User: The target is an S24 family peptidase from Paraburkholderia.

Target sequence: MTERYLSFPMPNNDMRPRIKAGEAVIYDTQGGAEPGDDVVIELVDGGFIVRELIARTDDGFRLKSYAPSAVGALPTARVAAVYPVVARARPAFMKEIEANQGVQS

Starting nanobody, numbered sequentially along the chain: EVQLVESGGGLVQAGGSLRLFCAASGFTFSSYAMAWLRQAPGKRREWVALINTRGETVYADSVKDRFTISRDNAKNTVSLQMNSLKPEDTAIYFCARLIRLNPDLWGQGTQVTVSS

The predicted pose of the binder on its target:
């Protein structure tokens, strides 16, 4: 069973101040990413990066970071998936939501 | 029986406000994170607000600073205060119980329509 919404802690400050290192990035594995969204990109080699999606091009994606502010291209061949970021959460919020996984008695 | 029942939907003018309510029954409400989700015509269901068991909240970017989720564990209710409503907020709104970040139970929904 595949969960639709997943999260992971932001590993760096590349998207600061939009997303700070350590914040939980919550993303939608079934949602469609649109230009202007922050996105989680799953790379074919198994890595993940977080960027703003500027545009989808014929042969890839134009992606933006904020610290430093830069726009780069990533070829479609490098990308396994693109998921829209739907929220950012403090670590304390995520600790509580994981601790309260609907334990039944 | 385990259920969630939404209410409070309706037609509202753009810029207006509306408050939704969700009544929970049949489970230990205080032990679950809860959410509001919405589904607009032709779109997939998306969450808009989450509240954990301690009352801490997370909002989708599209509703941040306009919507407020709250819970009342004594009454087994979740509420969504929606301010500064826009036509794009038009959707069926669902209250949901969460396992981690994902709904495992939701109600029939309540329609919110924002006129331009």
């Amino acid at each position: 069973m595949t969960e639709r919404y997943l999260s992971f802690p932001m590993p760096n400050n590349d998207m600061r101040p939009r997303i700070k290192a350590g914040e939980a990035v919550i993303y939608d594995t079934q949602g469609g990413a649109e230009p202007g969204d922050d996105v989680v990109i799953e790379l074919v080699d198994g890595g993940f990066i977080v960027r703003e999606l500027i545009a989808r091009t014929d042969d890839g994606f134009r992606l933006k970071s904020y610290a430093p502010s830069a726009v780069g291209a990533l070829p479609t061949a490098r990308v396994a998936a693109v998921y829209p970021v739907v929220a950012r959460a403090r670590p304390a919020f995520m600790k509580e939501i994981e601790a309260n996984q609907g334990v039944q008695s | 029986e385990v259920q969630l029942v939404e209410s409070g939907g309706g037609l509202v003018q753009a810029g207006g406000s509306l408050r939704l309510f969700c009544a929970a029954s049949g489970f230990t409400f205080s032990s679950y994170a809860m959410a509001w989700l919405r589904q607009a015509p032709g779109k997939r269901r998306e969450w808009v607000a989450l509240i954990n068991t301690r009352g801490e909240t997370v909002y989708a970017d599209s509703v941040k600073d306009r919507f407020t989720i709250s819970r009342d564990n004594a009454k087994n209710t979740v509420s969504l205060q929606m301010n500064s409503l826009k036509p794009e907020d038009t959707a069926i709104y669902f209250c949901a119980r969460l396992i981690r970040l994902n709904p495992d139970l939701w109600g029939q929904g309540t329609q919110v329509t924002v006129s331009s």

Expert: Every structure and effect described here comes from a computer prediction, not a measurement.

User: In the first round, does S31I+V58L+Y59P gain or lose affinity?

Expert: Neither; predicted affinity is about unchanged. In the binder's CDR2, L58 keeps valine's contact with target F93 and trades target A89 for A87. Binder positions 31 and 59 only graze the target to begin with, so probably little is at stake there. The starting design stays.

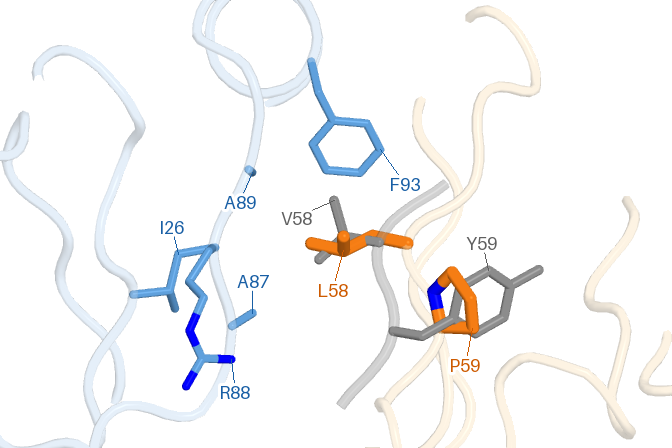
V58L+Y59P near target A87, A89 and F93, with old side chains in gray, new ones in orange and target residues in blue. Only one of the repeated predictions is pictured each time, with dashes for its possible hydrogen bonds; the text counts only contacts that most of the models share.

User: Would I99T make the binder hold on more firmly?

Expert: No, about as firmly as before in the prediction. This CDR3 position only brushes target Q101 with either side chain, which may explain why a polar replacement matters so little. The mutation is dropped.

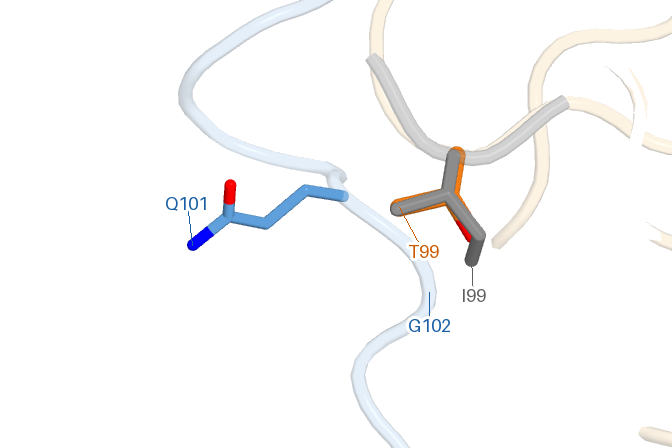
I99T beside target Q101 and G102.

User: If L101F were built, would it beat the best design so far?

Expert: Probably not; it is predicted to fall short. The binder's L101, in CDR3, nestles against a largely hydrophobic patch of target Y5, L6, I26 and M94. The variant cannot be placed reliably, so its contacts are unknown, but a rigid aromatic ring may be too bulky here. Leucine stays.

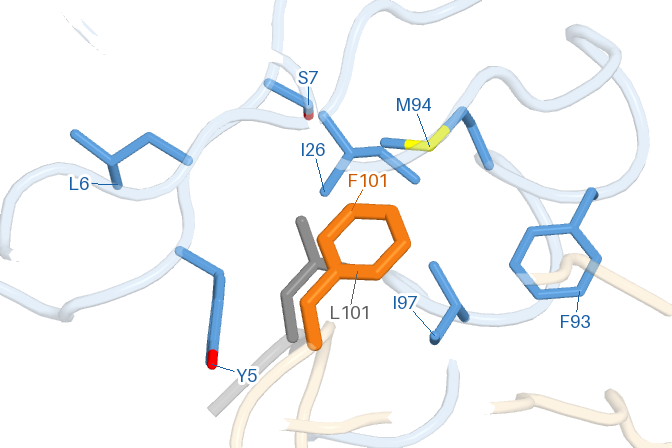
L101F among target Y5, L6, I26 and M94.

User: What's the likely effect of L50F+T57D+N102R?

Expert: Likely a loss in binding, and no trustworthy complex emerges. Beforehand, binder L50 rests against target F93, T57 skims it, and N102 hydrogen-bonds to the backbone of target R4 and Y5. Crowding F93 or losing those bonds could each hurt, but the mutations cannot be separated. None is kept.

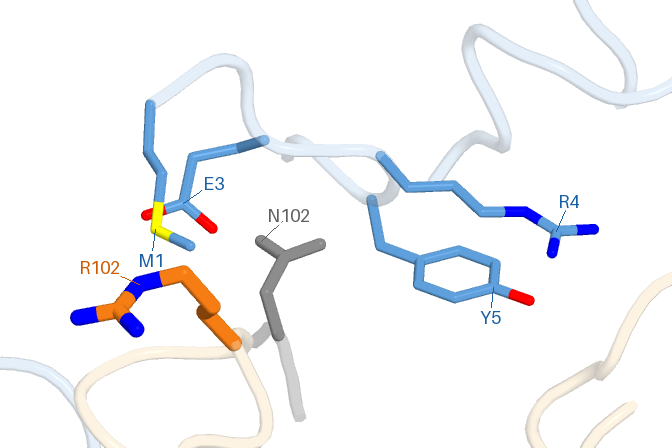
N102R beside target E3, R4 and Y5.

User: Does R54K+V58S+L101V gain or lose affinity?

Expert: It gains predicted affinity and becomes the best design so far. Binder K54 preserves the salt bridge to target E96, S58 keeps target A89 but lets go of F93, and the smaller V101 reaches the same patch as leucine.

The pose also shifts. In the binder's framework, R44 now touches target E34 and forms a salt bridge with D37, while R45 loses its backbone hydrogen bond to target R4. Binder N52 gains a bond to the backbone of target F93. The repositioning may explain the gain, though no single mutation can claim it.

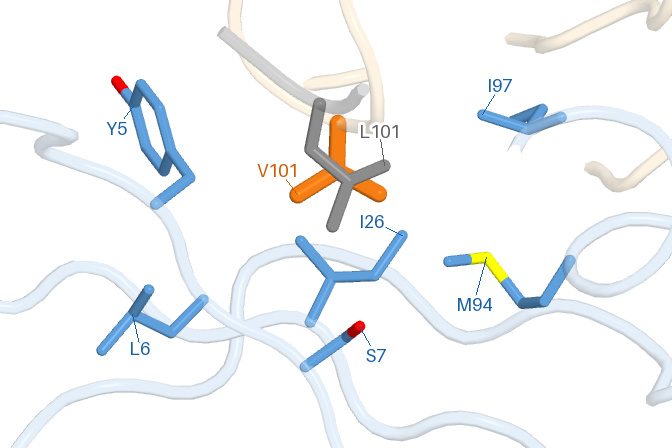
L101V among target Y5, L6, I26 and M94.

User: Would adding N52S give a firmer hold?

Expert: Yes, the predicted hold is firmer, and the mutation is carried forward. This CDR2 residue still lies against F93 and E96 on the target's helix, but its hydrogen bond moves from the F93 backbone to E96. A short hydroxyl side chain seems well suited to that carboxylate. Binder R100 also gains contact with target Q101, while binder L98 loses a backbone bond to it.

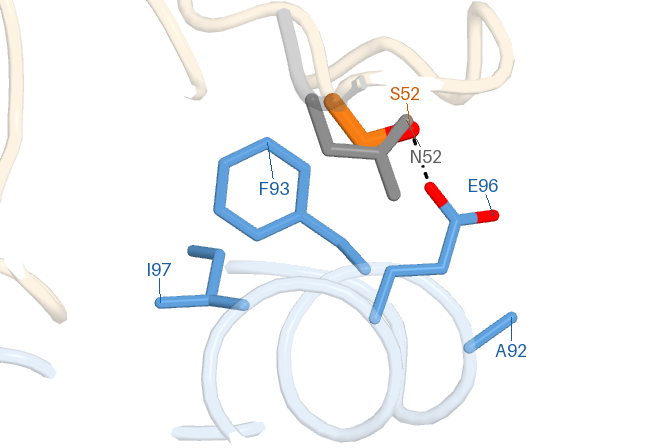
N52S beside target F93 and E96.

User: Would A33L+S52D+T53I beat the best design so far?

Expert: Probably not; the prediction has it falling short. Binder L33, in CDR1, now presses against target F93, E96 and N100, and binder I53 against E96. However, D52 replaces serine's hydrogen bond with a negative charge close to the target's negative E96. Repulsion plausibly outweighs the added contact, although D52 is not tested alone. All are discarded.

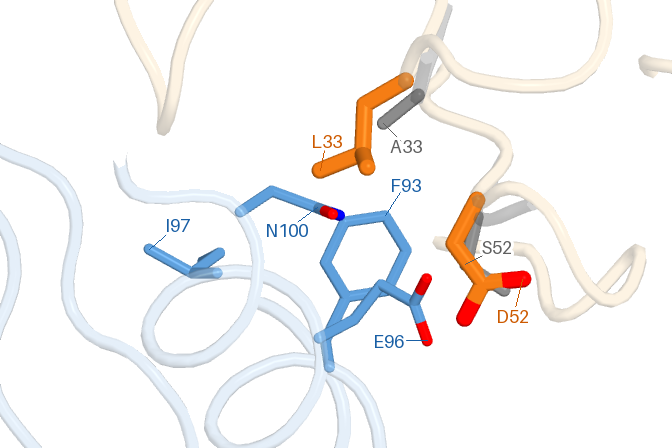
S52D+A33L near target F93, E96, I97 and N100.

User: What should I expect from I51L+R100S+V101L?

Expert: Likely a loss in binding, so these are not kept. Binder S100 gives up arginine's salt bridge to target E3 and its contact with Q101. Binder L101 keeps target I26 and M94 but loses Y5 and L6, while position 51 stays marginal. Either CDR3 change could be responsible.

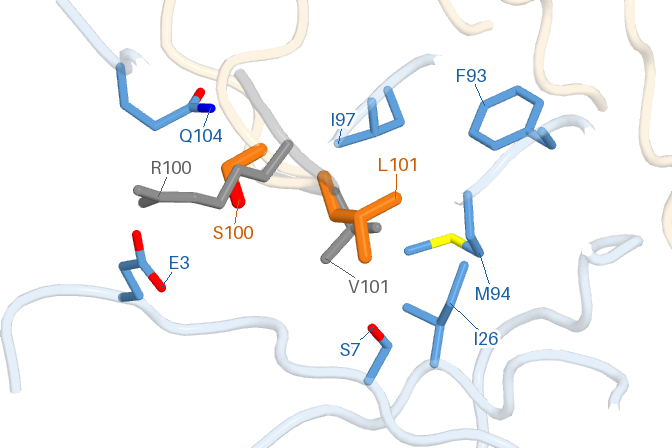
V101L+R100S near target E3, I26, M94 and I97.

User: Does affinity rise or fall with I51Y+Y59T?

Expert: It rises in the prediction, making this the best design so far. Direct contacts don't explain it: in CDR2, Y51 only grazes target F93, as isoleucine does, and position 59 has no stable contact before or after. The effect may be indirect. Binder W47 gains contact with target I26, and binder T53 and E56 gain backbone-mediated hydrogen bonds with target E96, although binder T57 loses one with target R90.

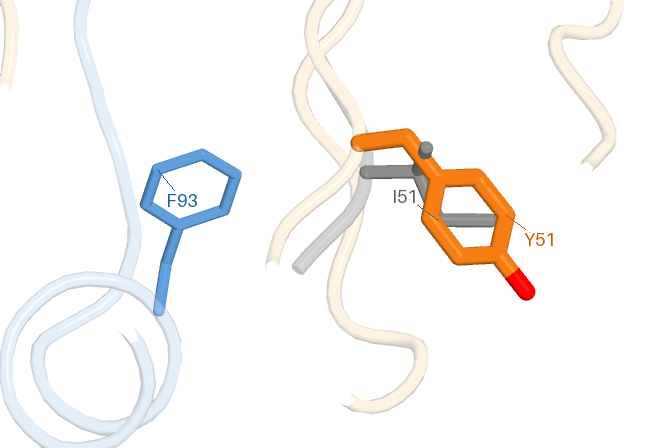
I51Y near target F93.

User: Would the binder grip more firmly with S58T?

Expert: No, less firmly according to the prediction. By now, binder S58 hydrogen-bonds to the backbone of target R88. Threonine leans on target A89 instead, perhaps because its extra methyl keeps the hydroxyl out of position. A new bond from binder T53 to target N100 apparently does not compensate, and serine stays.

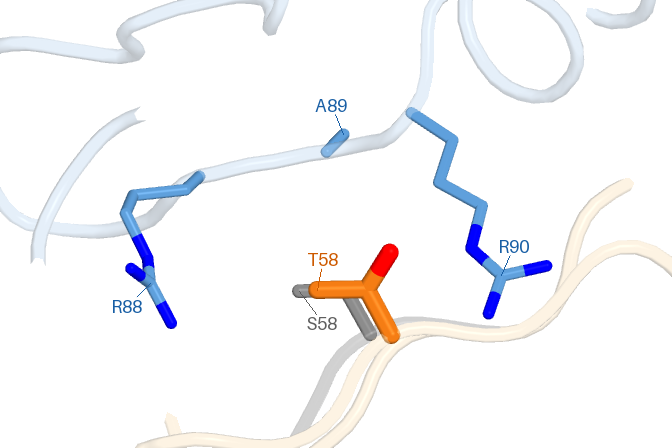
S58T beside target R88, A89 and R90.

User: If A33P were made, would it outdo the best design so far?

Expert: Probably not; it is expected to bind less well. Alanine only skims target I97, whereas proline sits against target F93. Meanwhile, binder T53 rearranges its bonds to target E96, and contacts disappear between binder W47 and target I26 and between binder K54 and target E96. The rigid ring may disturb how neighboring residues settle. Alanine is retained.

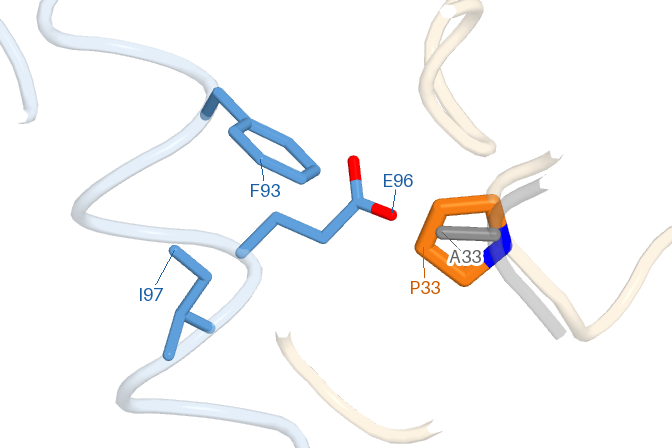
A33P near target F93, E96 and I97.

User: What's the likely effect of Y32H+V101I+N102M?

Expert: Likely a large loss in binding, so all are dropped. Binder H32 just reaches target Q101, and I101 adds target L6 to valine's contacts. Binder M102 still lies along target E3, R4 and Y5, but its side chain cannot make asparagine's hydrogen bonds to their stretch of backbone. That is a plausible cause, though not an isolated one. Binder R44 and W47 also lose contacts.

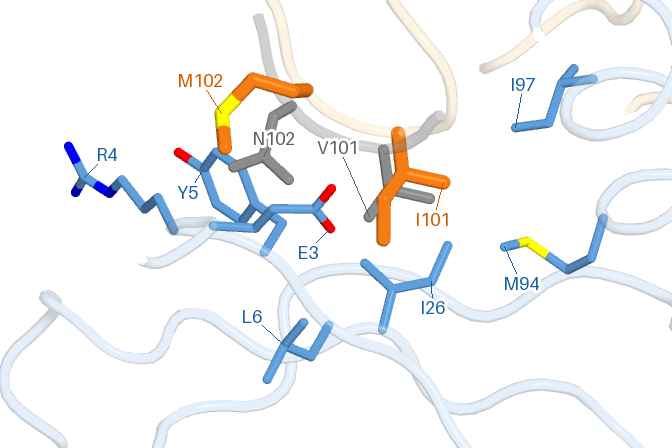
V101I+N102M near target R4, Y5, L6, I26 and M94.

User: Does G55S+L98E+I99H gain or lose affinity?

Expert: It loses a great deal of predicted affinity, with no dependable binding arrangement, and is set aside. The earlier contacts offer little explanation: binder G55 only brushes target E96, and L98 and I99 have no consistent partner. These residues may instead help shape CDR2 and CDR3.

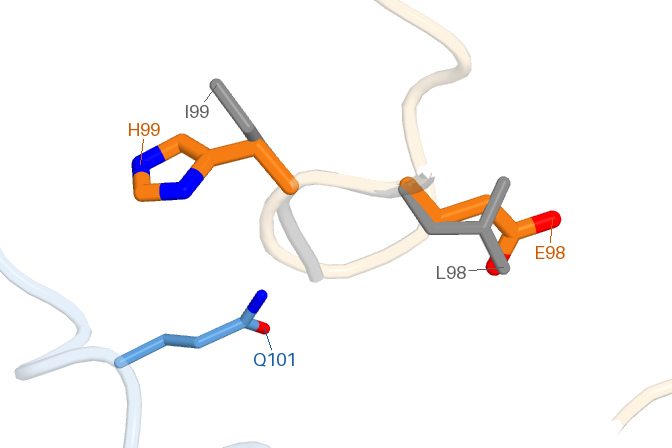
L98E+I99H near target Q101, with the variant overlaid on the earlier design's pose.

User: Would E56W+T57F tighten the hold?

Expert: No, the predicted hold is far weaker, and the variant's placement is uncertain. Binder E56 forms a salt bridge with target R90, lies against A92, F93 and E96, and bonds to target E96 through its backbone, despite their like charges. Binder T57 only skims target F93. Two large aromatics remove the salt bridge and may crowd the helix. Neither is kept.

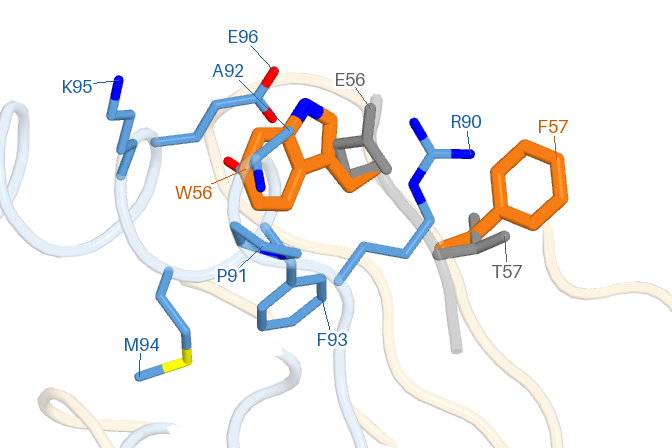
E56W+T57F near target R90, A92, F93 and E96, with the variant overlaid on the earlier design's pose.

User: Would S52G beat the best design so far?

Expert: Probably not; it comes out weaker in the prediction. Glycine loses serine's hydrogen bond to target E96 and most of its contact with F93. The backbones of binder T53 and K54 gain bonds to E96, but apparently not enough to compensate. Small size alone seems insufficient, so serine stays.

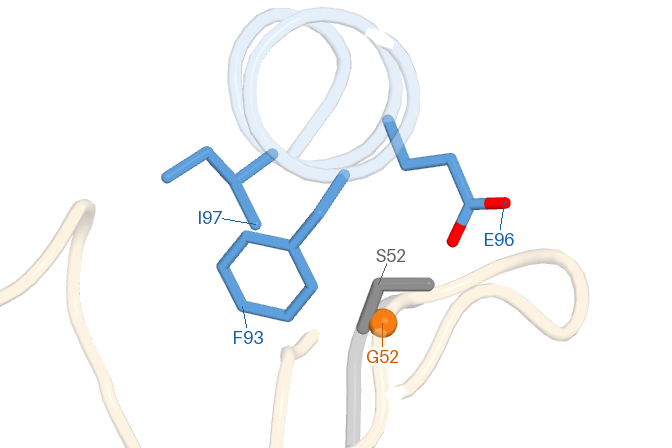
S52G beside target F93, E96 and I97.

User: What's the likely effect of E56Y+S58A?

Expert: Likely a large loss in binding, and the pair is dropped. Binder Y56 keeps only the contact with target A92, giving up the salt bridge to R90. Binder A58 touches target A89 but has no hydroxyl for the R88 backbone. Losing both polar links probably matters, though their shares are unknown.

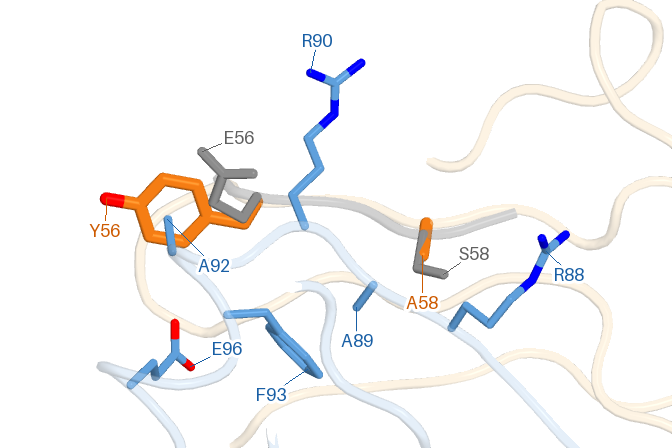
E56Y+S58A near target R88, A89, R90 and A92.

User: Which design is best overall?

Expert: The one carrying I51Y+N52S+R54K+V58S+Y59T+L101V. It has a confidently modelled interface and is predicted to bind far better than the start.

Final sequence: EVQLVESGGGLVQAGGSLRLFCAASGFTFSSYAMAWLRQAPGKRREWVALYSTKGETSTADSVKDRFTISRDNAKNTVSLQMNSLKPEDTAIYFCARLIRVNPDLWGQGTQVTVSS

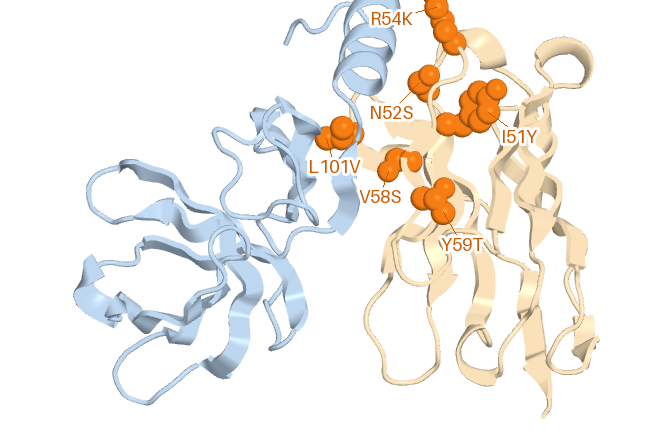
The whole final complex, with the target in pale blue, the binder in pale orange and side chains that differ from the start as orange spheres.

User: What does this target want from a binder?

Expert: The predictions favor hydrophobic contacts surrounded by well-placed polar ones. Binder W47 and a compact V101 cover the patch around target Y5 and I26, while binder L50 meets target F93. Small hydroxyl side chains suit binder positions 52 and 58, bonding to target E96 and the R88 backbone respectively. Binder T53 and K54 also engage E96, and N102 bonds to the backbone of target R4 and Y5.

Charge pairing completes the modelled interface: binder E56 with target R90, binder D61 with target R88, and binder R44 with target E34 and D37. Positions 44, 47 and 61 are never varied, so their importance rests on contacts alone.

Single mutations argue against phenylalanine at binder position 101, proline at 33, glycine at 52 and threonine at 58. Combined mutations suggest, less certainly, avoiding an acid at 52, aromatics at 56 and replacement of N102. Even residues with little target contact deserve care, since changing them can move predicted binding either way.